Residue replacements in an antibody Fv against a Streptomyces GAF domain-containing protein

The surface this Fv covers on its target, a GAF domain-containing protein from Streptomyces, is mostly helical and highly charged. VL lies against a group of arginines, while VH covers a helical glutamate and an acidic loop nearby.

Target sequence: MRLLGRSGDGAAAEDFGFLGLLLAGDRDIAGFVERTIGQVVAYDERRGTDLLRTLDAYFTCGMSPARTKDELHVHVNTVAQRLERVGRLLGEDWQSPARALEIQLALRLHRLSAPPRH

Starting Fv: VH: QVQLKQSGAELVRPGASVKLSCKASGYTFTTYAINWLKKRPGQGLEWIARINLSLDVIYYNENFKDKATLTAEKSSSNVYMQLSSLTSEDSAVYFCARAESLRGGGNSTALGVWGTGTTVTVSS VL: DIVMTQSQKFMSTSGGDRVSITCKTSQNIDNELAWFQQKPGQSPKLLIYSASNRHTGVSDRFTGSGSGTEFIFTISYAQSEDLADYFCHQQEGVPETFGAGTKLELK

Co-folded model of the target and the binder:
Amino acid sequence: MRLLGRSGDGAAAEDFGFLGLLLAGDRDIAGFVERTIGQVVAYDERRGTDLLRTLDAYFTCGMSPARTKDELHVHVNTVAQRLERVGRLLGEDWQSPARALEIQLALRLHRLSAPPRH
Amino acid sequence: QVQLKQSGAELVRPGASVKLSCKASGYTFTTYAINWLKKRPGQGLEWIARINLSLDVIYYNENFKDKATLTAEKSSSNVYMQLSSLTSEDSAVYFCARAESLRGGGNSTALGVWGTGTTVTVSS
Amino acid sequence: DIVMTQSQKFMSTSGGDRVSITCKTSQNIDNELAWFQQKPGQSPKLLIYSASNRHTGVSDRFTGSGSGTEFIFTISYAQSEDLADYFCHQQEGVPETFGAGTKLELK
């Protein structure tokens, strides 16, 4: 599903995050996803980790490490370690309301554009 | 306006304990982890520990896990570090620090916001 | 622990010259390296983050490069206010670790 990956209107859209994607007519979906979660995707690819899957499960589980560990079938300490790594990649304010919304949107758009296969 | 305000200098005896404070202001306290660091003259910085207030986890340097204990008081936006069983090796300046809010080139967690340091002197 | 090695403990400058400081790491840390300046009696000041990005307000005379295990910090035109200790820092692993520092002094 790659229909949403066309180029946007330029640097002004990048300055407003996802609001720029919606409000300024910028359609650079791939750029938004890359700027928002690209470092997590790249880290997982380089290191063979599951940070992106953990991040997605965390939001789906209501931002609860306890429910996230059950969803992923790992120890809660593993969830905490992965989420702290996410904060180091995305900025420690990643759980603030505005950032969390952008990340959740980027996760959804990423799933649509690059479904997993092995 | 983002600040980390550290408590004043301490003169303590060997074998005693001391509790250092780091008060955060100008931001939502639980958003950023607080790190503690030690600086002795002529030596590099040593990272002691980090408290992640949003995930409620603490990470210690193995070399300090029997020396330092981190706690936090969220209602007053304070992080504390207690140093126990003090020796002359513990005489140092102790800093608290948090990540900078960074943009461009990636969202780094580099330590851009520092307290002014608390000097601890252990004397006989 | 990830060992951070700054092989030069001291560097000398006559003013106006280019100074480069190398930081080598014992493990791959991607680009998760920062450079700090510290003057006596002051807190460390962040200069470079993510290996090559200047922190806000830092002079463009300061640059950083490298990735993986070898990183270089450069002052393109050293000035008297640049006389300080300079050290690298990694946050890839726990514990976080620092280079021992390089003191920039007058020749």
């Amino acid at each position: 599903m790659r229909l949403l990956g066309r180029s946007g209107d330029g640097a002004a859209a990048e300055d407003f995050g996802f609001l720029g994607l919606l409000l300024a007519g910028d359609r650079d979906i791939a750029g938004f996803v890359e700027r928002t979660i690209g470092q997590v995707v790249a880290y997982d690819e380089r290191r063979g980790t599951d940070l992106l899957r953990t991040l997605d499960a965390y939001f789906t589980c209501g931002m609860s490490p306890a429910r996230t560990k059950d969803e992923l079938h790992v120890h809660v300490n593993t969830v905490a370690q992965r989420l702290e790594r996410v904060g180091r990649l995305l900025g420690e304010d990643w759980q603030s309301p505005a950032r969390a919304l952008e990340i959740q949107l980027a996760l959804r758009l990423h799933r649509l554009s690059a479904p997993p296969r092995h | 306006q983002v600040q980390l305000k550290q408590s004043g200098a301490e003169l303590v005896r060997p074998g005693a304990s001391v509790k250092l404070s780091c008060k955060a202001s100008g931001y939502t306290f639980t958003t950023y982890a607080i790190n503690w660091l030690k600086k002795r003259p002529g030596q590099g910085l040593e990272w002691i520990a980090r408290i992640n207030l949003s995930l409620d986890v603490i990470y210690y340097n193995e070399n300090f896990k029997d020396k330092a204990t981190l706690t936090a008081e969220k209602s007053s936006s304070n992080v504390y570090m207690q140093l126990s069983s003090l020796t002359s090796e513990d005489s140092a300046v102790y800093f608290c620090a948090r990540a900078e809010s960074l943009r461009g080139g990636g969202n780094s967690t580099a330590l851009g916001v520092w307290g002014t340091g608390t000097t601890v002197t252990v004397s006989s | 622990d990830i060992v951070m090695t700054q092989s030069q403990k001291f560097m000398s400058t006559s003013g106006g010259d280019r100074v480069s400081i190398t930081c080598k790491t014992s493990q791959n840390i991607d680009n998760e390296l920062a450079w700090f300046q510290q003057k006596p009696g002051q807190s460390p000041k962040l200069l470079i983050y993510s290996a090559s990005n200047r922190h806000t307000g830092v002079s463009d005379r300061f640059t950083g490069s490298g990735s993986g295990t070898e990183f270089i910090f450069t002052i393109s035109y050293a000035q008297s206010e640049d006389l300080a200790d300079y050290f690298c820092h990694q946050q890839e692993g726990v514990p976080e670790t620092f280079g021992a520092g390089t003191k920039l002094e007058l020749k």

Structures and outcomes here are all computed rather than measured, with each change judged from its predicted interface. Numbering runs sequentially along each chain, without an antibody scheme. Binder residues are labelled VH or VL, and all others belong to the target. Each mutant is built on the incumbent, meaning the best design so far, and compared with it.

The first mutant pairs VH A33->N with VH R50->Y. The alanine's backbone hydrogen bonds to target E92, and the arginine forms a salt bridge with E84 while sitting near R88. If these replacements are made, the Fv is predicted to bind worse, so the starting design stays. VH N33 keeps the backbone bond, and VH Y50 hydrogen bonds to E84 and R88. Those neutral bonds may be a poor trade for the salt bridge, though the asparagine could share the blame.

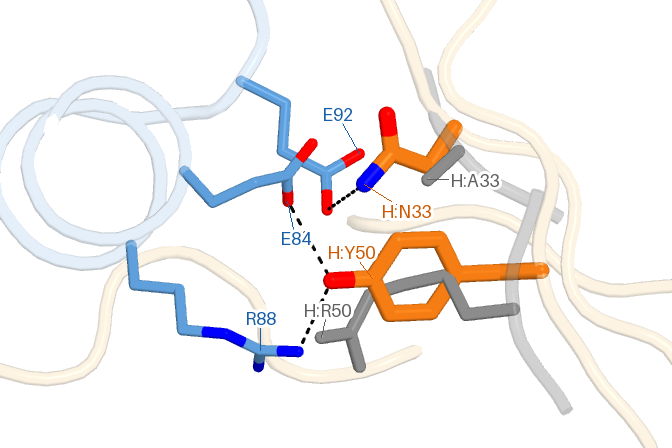
VH R50->Y and VH A33->N beside target E84, R88 and E92, with old side chains gray, new ones orange and target residues blue. Dashes in these pictures mark polar contacts in a single prediction; the description keeps to bonds found in a majority of the models.

Next come VH A33->S, at the same backbone contact, and VL E32->D, where the glutamate grazes target R88 and L89. With both in place, predicted binding rises, and this becomes the incumbent. VH S33 adds a side-chain hydrogen bond to target E92, while VL D32 only brushes R85. A small hydroxyl plausibly suits the acidic loop, although neither replacement is tested alone.

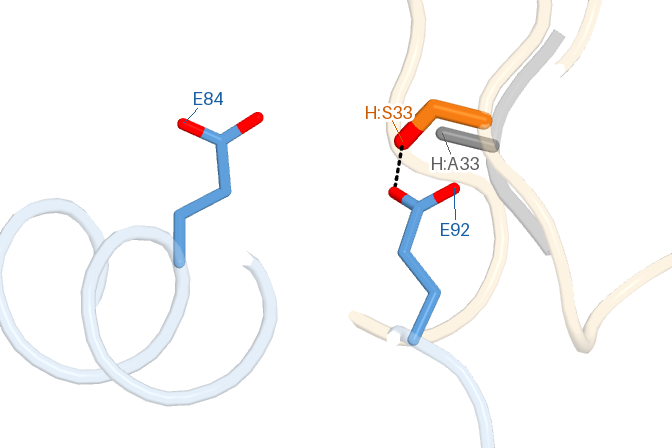
VH A33->S with target E84 and E92.

VH Y32->W enlarges a ring resting on target E92, and VH R50->E reverses the charge paired with E84. As long as these are included, the Fv is expected to fall far short of the incumbent. No reliable bound arrangement emerges, so new contacts cannot be read. Repulsion between the new glutamate and E84 is a reasonable suspect.

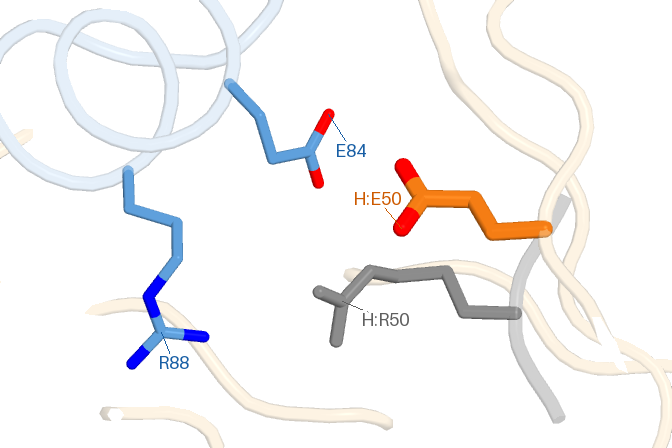
VH R50->E with target E84 and R88.

VH S33->R removes the hydroxyl bonded to target E92, and VH T109->I removes one bonded to R88. With this pair, the modelled Fv appears to underperform the incumbent by a wide margin. VH R33 bridges to target E84 and E92 but comes close to R88, which loses both the threonine's hydrogen bond and a salt bridge from VL E96. VH I109 lies against target R88 and E92. A bulky cation beside R88 may cost more than its new ion pairs return.

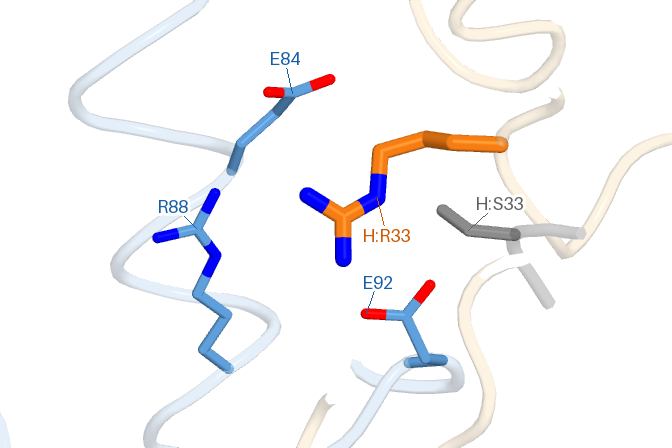
VH S33->R among target E84, R88 and E92.

Another mutant combines VH R103->K, at a position with no stable target contact, and VH T109->V, again removing the hydroxyl bonded to R88. What this does to predicted binding is essentially nothing, and the incumbent stays. The lysine finds no steady partner, and the valine sits against R88 and G91. Apparently the threonine's hydrogen bond is dispensable, as is the VL E96 salt bridge, which disappears here too.

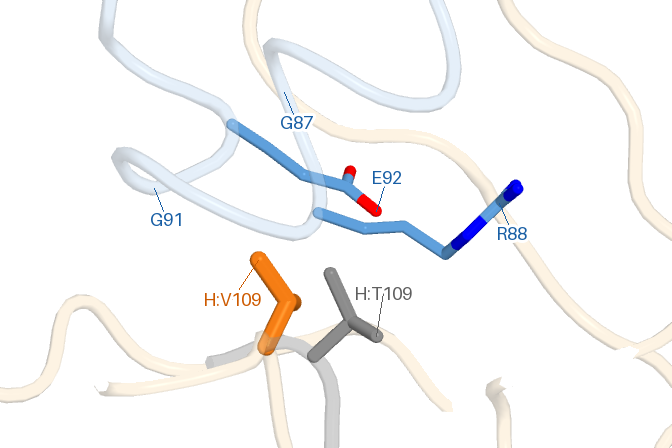
VH T109->V with target G87, R88, G91 and E92.

VH T109->D changes that same R88 contact, alongside VL E92->Y. The old VL glutamate hydrogen bonds to target Y43 and forms salt bridges with R47 and R85. In the presence of both replacements, computed binding appears diminished. VH D109 pairs with R88, while VL Y92 leans on and hydrogen bonds to R47 and keeps a backbone bond to R85. The lost VL salt bridges may matter, or an acid at VH 109 may sit too near the acidic loop.

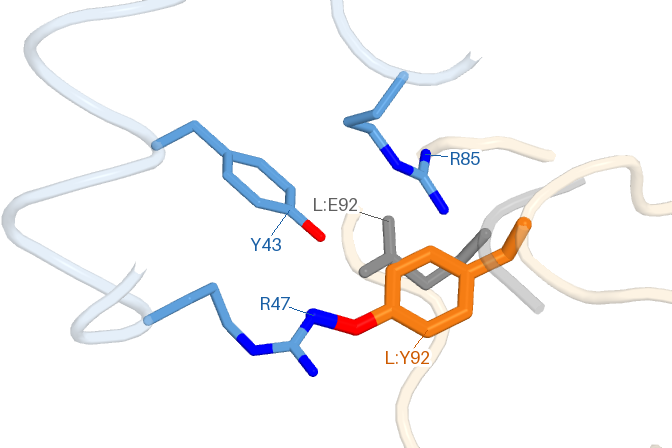
VL E92->Y with target Y43, R47 and R85.

Now take VH Y59->R and VH A99->V. The tyrosine rests on target E84, and the alanine hardly reaches target E92. If both are made, the Fv is predicted to bind better, and they carry forward. VH R59 adds a salt bridge while still lying against E84, and VH V99 fits against target E92. Nearby, VH S101 gains hydrogen bonds to the acidic loop, and the VH N107 backbone bonds to Q39. Charge pairing and closer packing could both contribute.

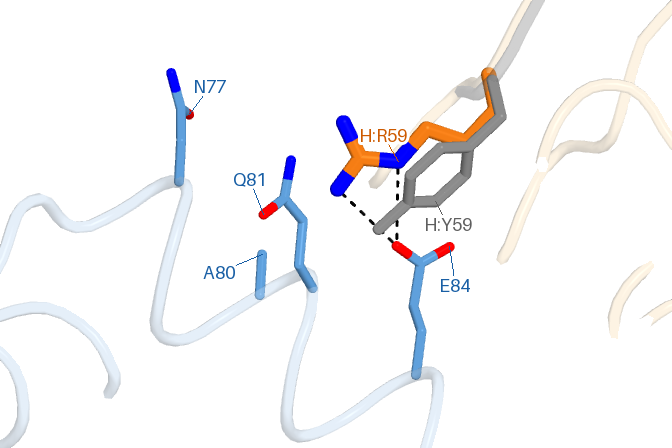
VH Y59->R with target N77, A80, Q81 and E84.

VH T109->E comes with VL N28->W and VL I29->E. The threonine now touches G91 and bonds to the R88 backbone, the asparagine's backbone bonds to R47, and the isoleucine skims R47. With these in place, predicted binding falls. VH E109 bonds to the backbone of target E92 but brings its charge near that residue and D93, and VH S101 loses its bonds to both. VL W28 merely grazes R46, and VL E29 has no lasting contact. Acid repulsion and the lost R47 bond are both plausible causes.

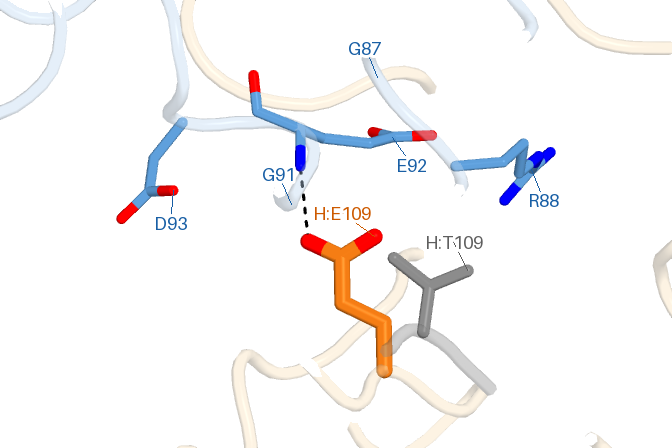
VH T109->E with target R88, G91, E92 and D93.

VH R59->Y restores tyrosine where arginine pairs with E84, and VL E92->F replaces the carboxylate engaging Y43, R47 and R85. As long as both are included, the Fv is expected to track the incumbent closely, so neither is adopted. VH Y59 still touches E84, and VL F92 lies against R47 and R85 with the backbone bond to R85 intact. An aromatic face can pack well against arginine, so the replacements may each be neutral or may offset one another.

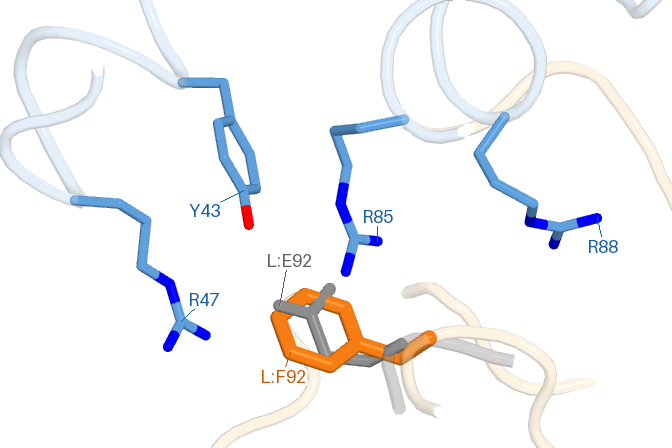
VL E92->F with target Y43, R47, R85 and R88.

VL E92->F returns at that arginine cluster, now with VH T31->D and VH T109->G, whose threonines touch D93 and the R88/G91 pair respectively. With all three in place, the modelled Fv appears to outbind the incumbent, and it takes over. The phenylalanine packs as before, VH D31 stays against D93, and VH G109 bonds to R88 through its backbone. VL Q91 also gains a hydrogen bond to R88, though VH S33 and VH S101 each lose one to target E92. Glycine may let R88 settle better, and keeping VH R59 may expose a benefit of the ring. The contacts show no clear role for the aspartate.

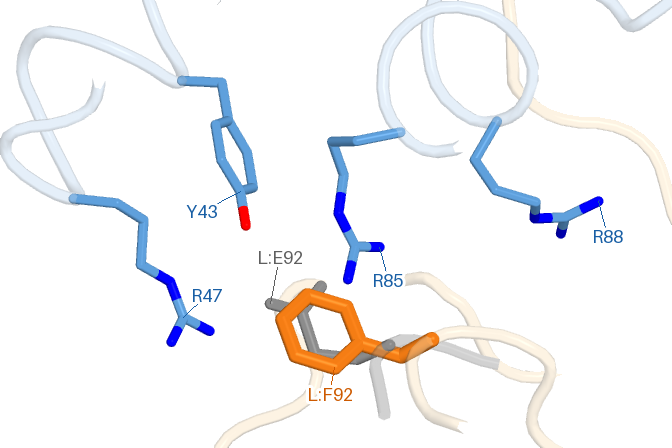
VL E92->F in this mutant, beside target Y43, R47, R85 and R88.

VH R103->D reverses a charge that now sits near target R99, and VH G106->M adds a side chain where glycine lightly touches Q39 and L89. What this does to predicted binding is reduce it sharply. The complex is too uncertain to assign contacts. Since an acid near R99 looks attractive on paper, the trouble may be the methionine's bulk or an altered CDR-H3 shape.

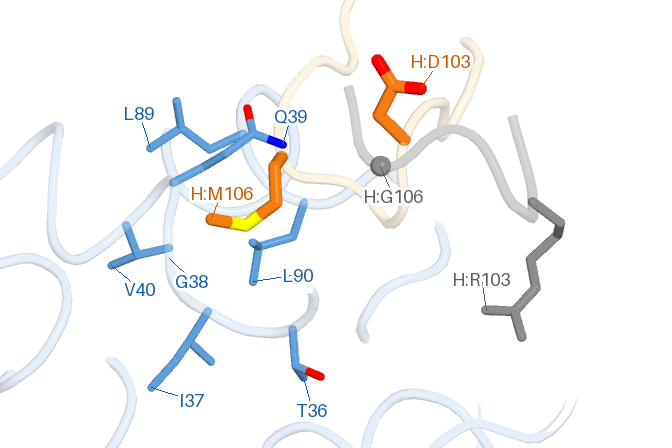
VH G106->M and VH R103->D, laid onto the incumbent's pose near target residues including Q39, V40, L89 and L90.

VH R103->T removes the same charge near R99, while VL F92->K replaces the ring lying on R47 and R85. In their presence, computed binding appears greatly diminished. The threonine has no stable partner, and the lysine sits close to R47. The Fv shifts, losing the VH R50 and VL D30 salt bridges to E84 and R46 and the VL N28 bond to R47. Repulsion from the arginine cluster is the likeliest explanation.

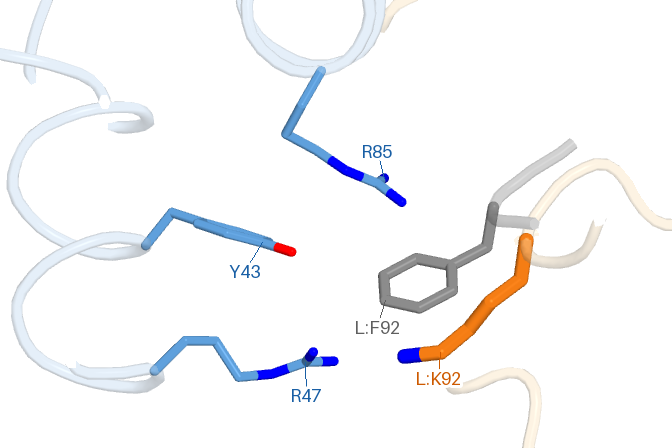
VL F92->K with target Y43, R47 and R85.

VL D32->G removes an aspartate that by now pairs with R88, and VL F92->M swaps the ring on R47 and R85 for a flexible chain. If both are made, the Fv is predicted to bind worse. The glycine makes no steady contact, and the methionine retains only the backbone bond to R85. R88 also loses its bonds to VH G109 and VL Q91, suggesting that the aspartate helps position it, though lost ring packing could matter as well.

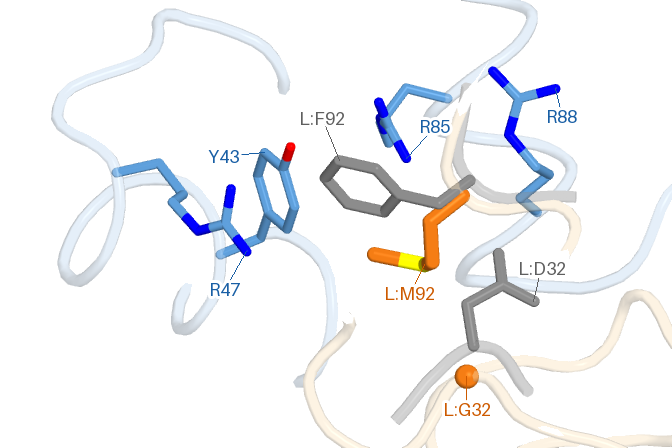
VL F92->M and VL D32->G with target Y43, R47, R85 and R88.

VL D32->E lengthens the acid paired with R88, and VL F92->L puts a branched side chain where the ring meets R47 and R85. With these in place, predicted binding falls. VL E32 bridges to both R85 and R88, while VL L92 keeps the R85 contacts but no longer packs against R47. The extra salt bridge apparently cannot make up for the smaller packing surface, or the longer acid fits less well.

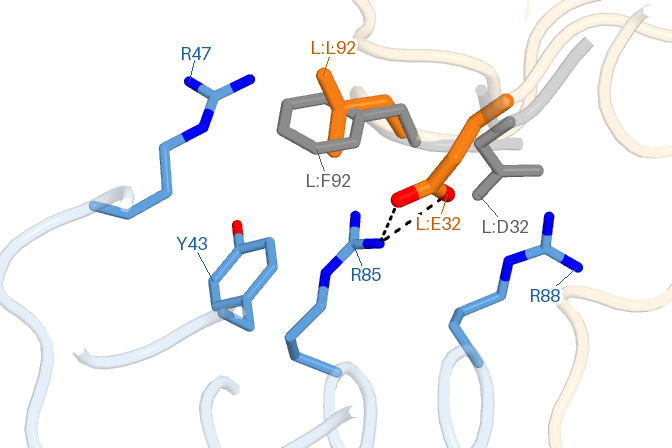
VL F92->L and VL D32->E with target Y43, R47, R85 and R88.

The best design overall carries VH T31->D, VH A33->S, VH Y59->R, VH A99->V, VH T109->G, VL E32->D and VL E92->F. It has a confidently modelled interface and is predicted to bind far better than the start.

Final Fv: VH: QVQLKQSGAELVRPGASVKLSCKASGYTFTDYSINWLKKRPGQGLEWIARINLSLDVIRYNENFKDKATLTAEKSSSNVYMQLSSLTSEDSAVYFCARVESLRGGGNSGALGVWGTGTTVTVSS VL: DIVMTQSQKFMSTSGGDRVSITCKTSQNIDNDLAWFQQKPGQSPKLLIYSASNRHTGVSDRFTGSGSGTEFIFTISYAQSEDLADYFCHQQFGVPETFGAGTKLELK

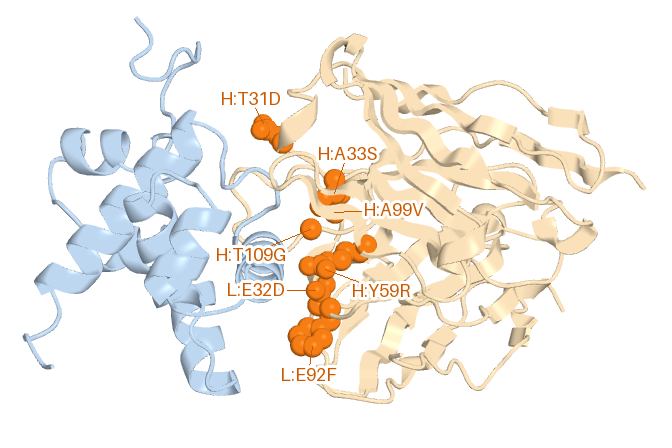
The whole final complex, with the target pale blue, the binder pale orange and side chains that differ from the start as orange spheres.

For this target, the predictions favor arginines at VH 50 and VH 59 facing E84, with compact VH S33 and VH V99 joining VH Y32 against the acidic loop. Around R88 they favor a short acid at VL 32, a hydrogen bond from VL Q91 and glycine at VH 109. At the arginine cluster they favor phenylalanine at VL 92 across R47 and R85, supported by the VL D30 salt bridges to R46 and R47 and the VL N28 backbone bond.

The predictions disfavor losing VH R50, placing a cation at VH 33 or VL 92, putting an acid at VH 109, trading the VL 92 ring for an aliphatic chain, and possibly adding bulk at VH 106. All these preferences are inferred from combined replacements. Several mutants gain a salt bridge yet lose predicted binding, so check the neighbours of any charge you add.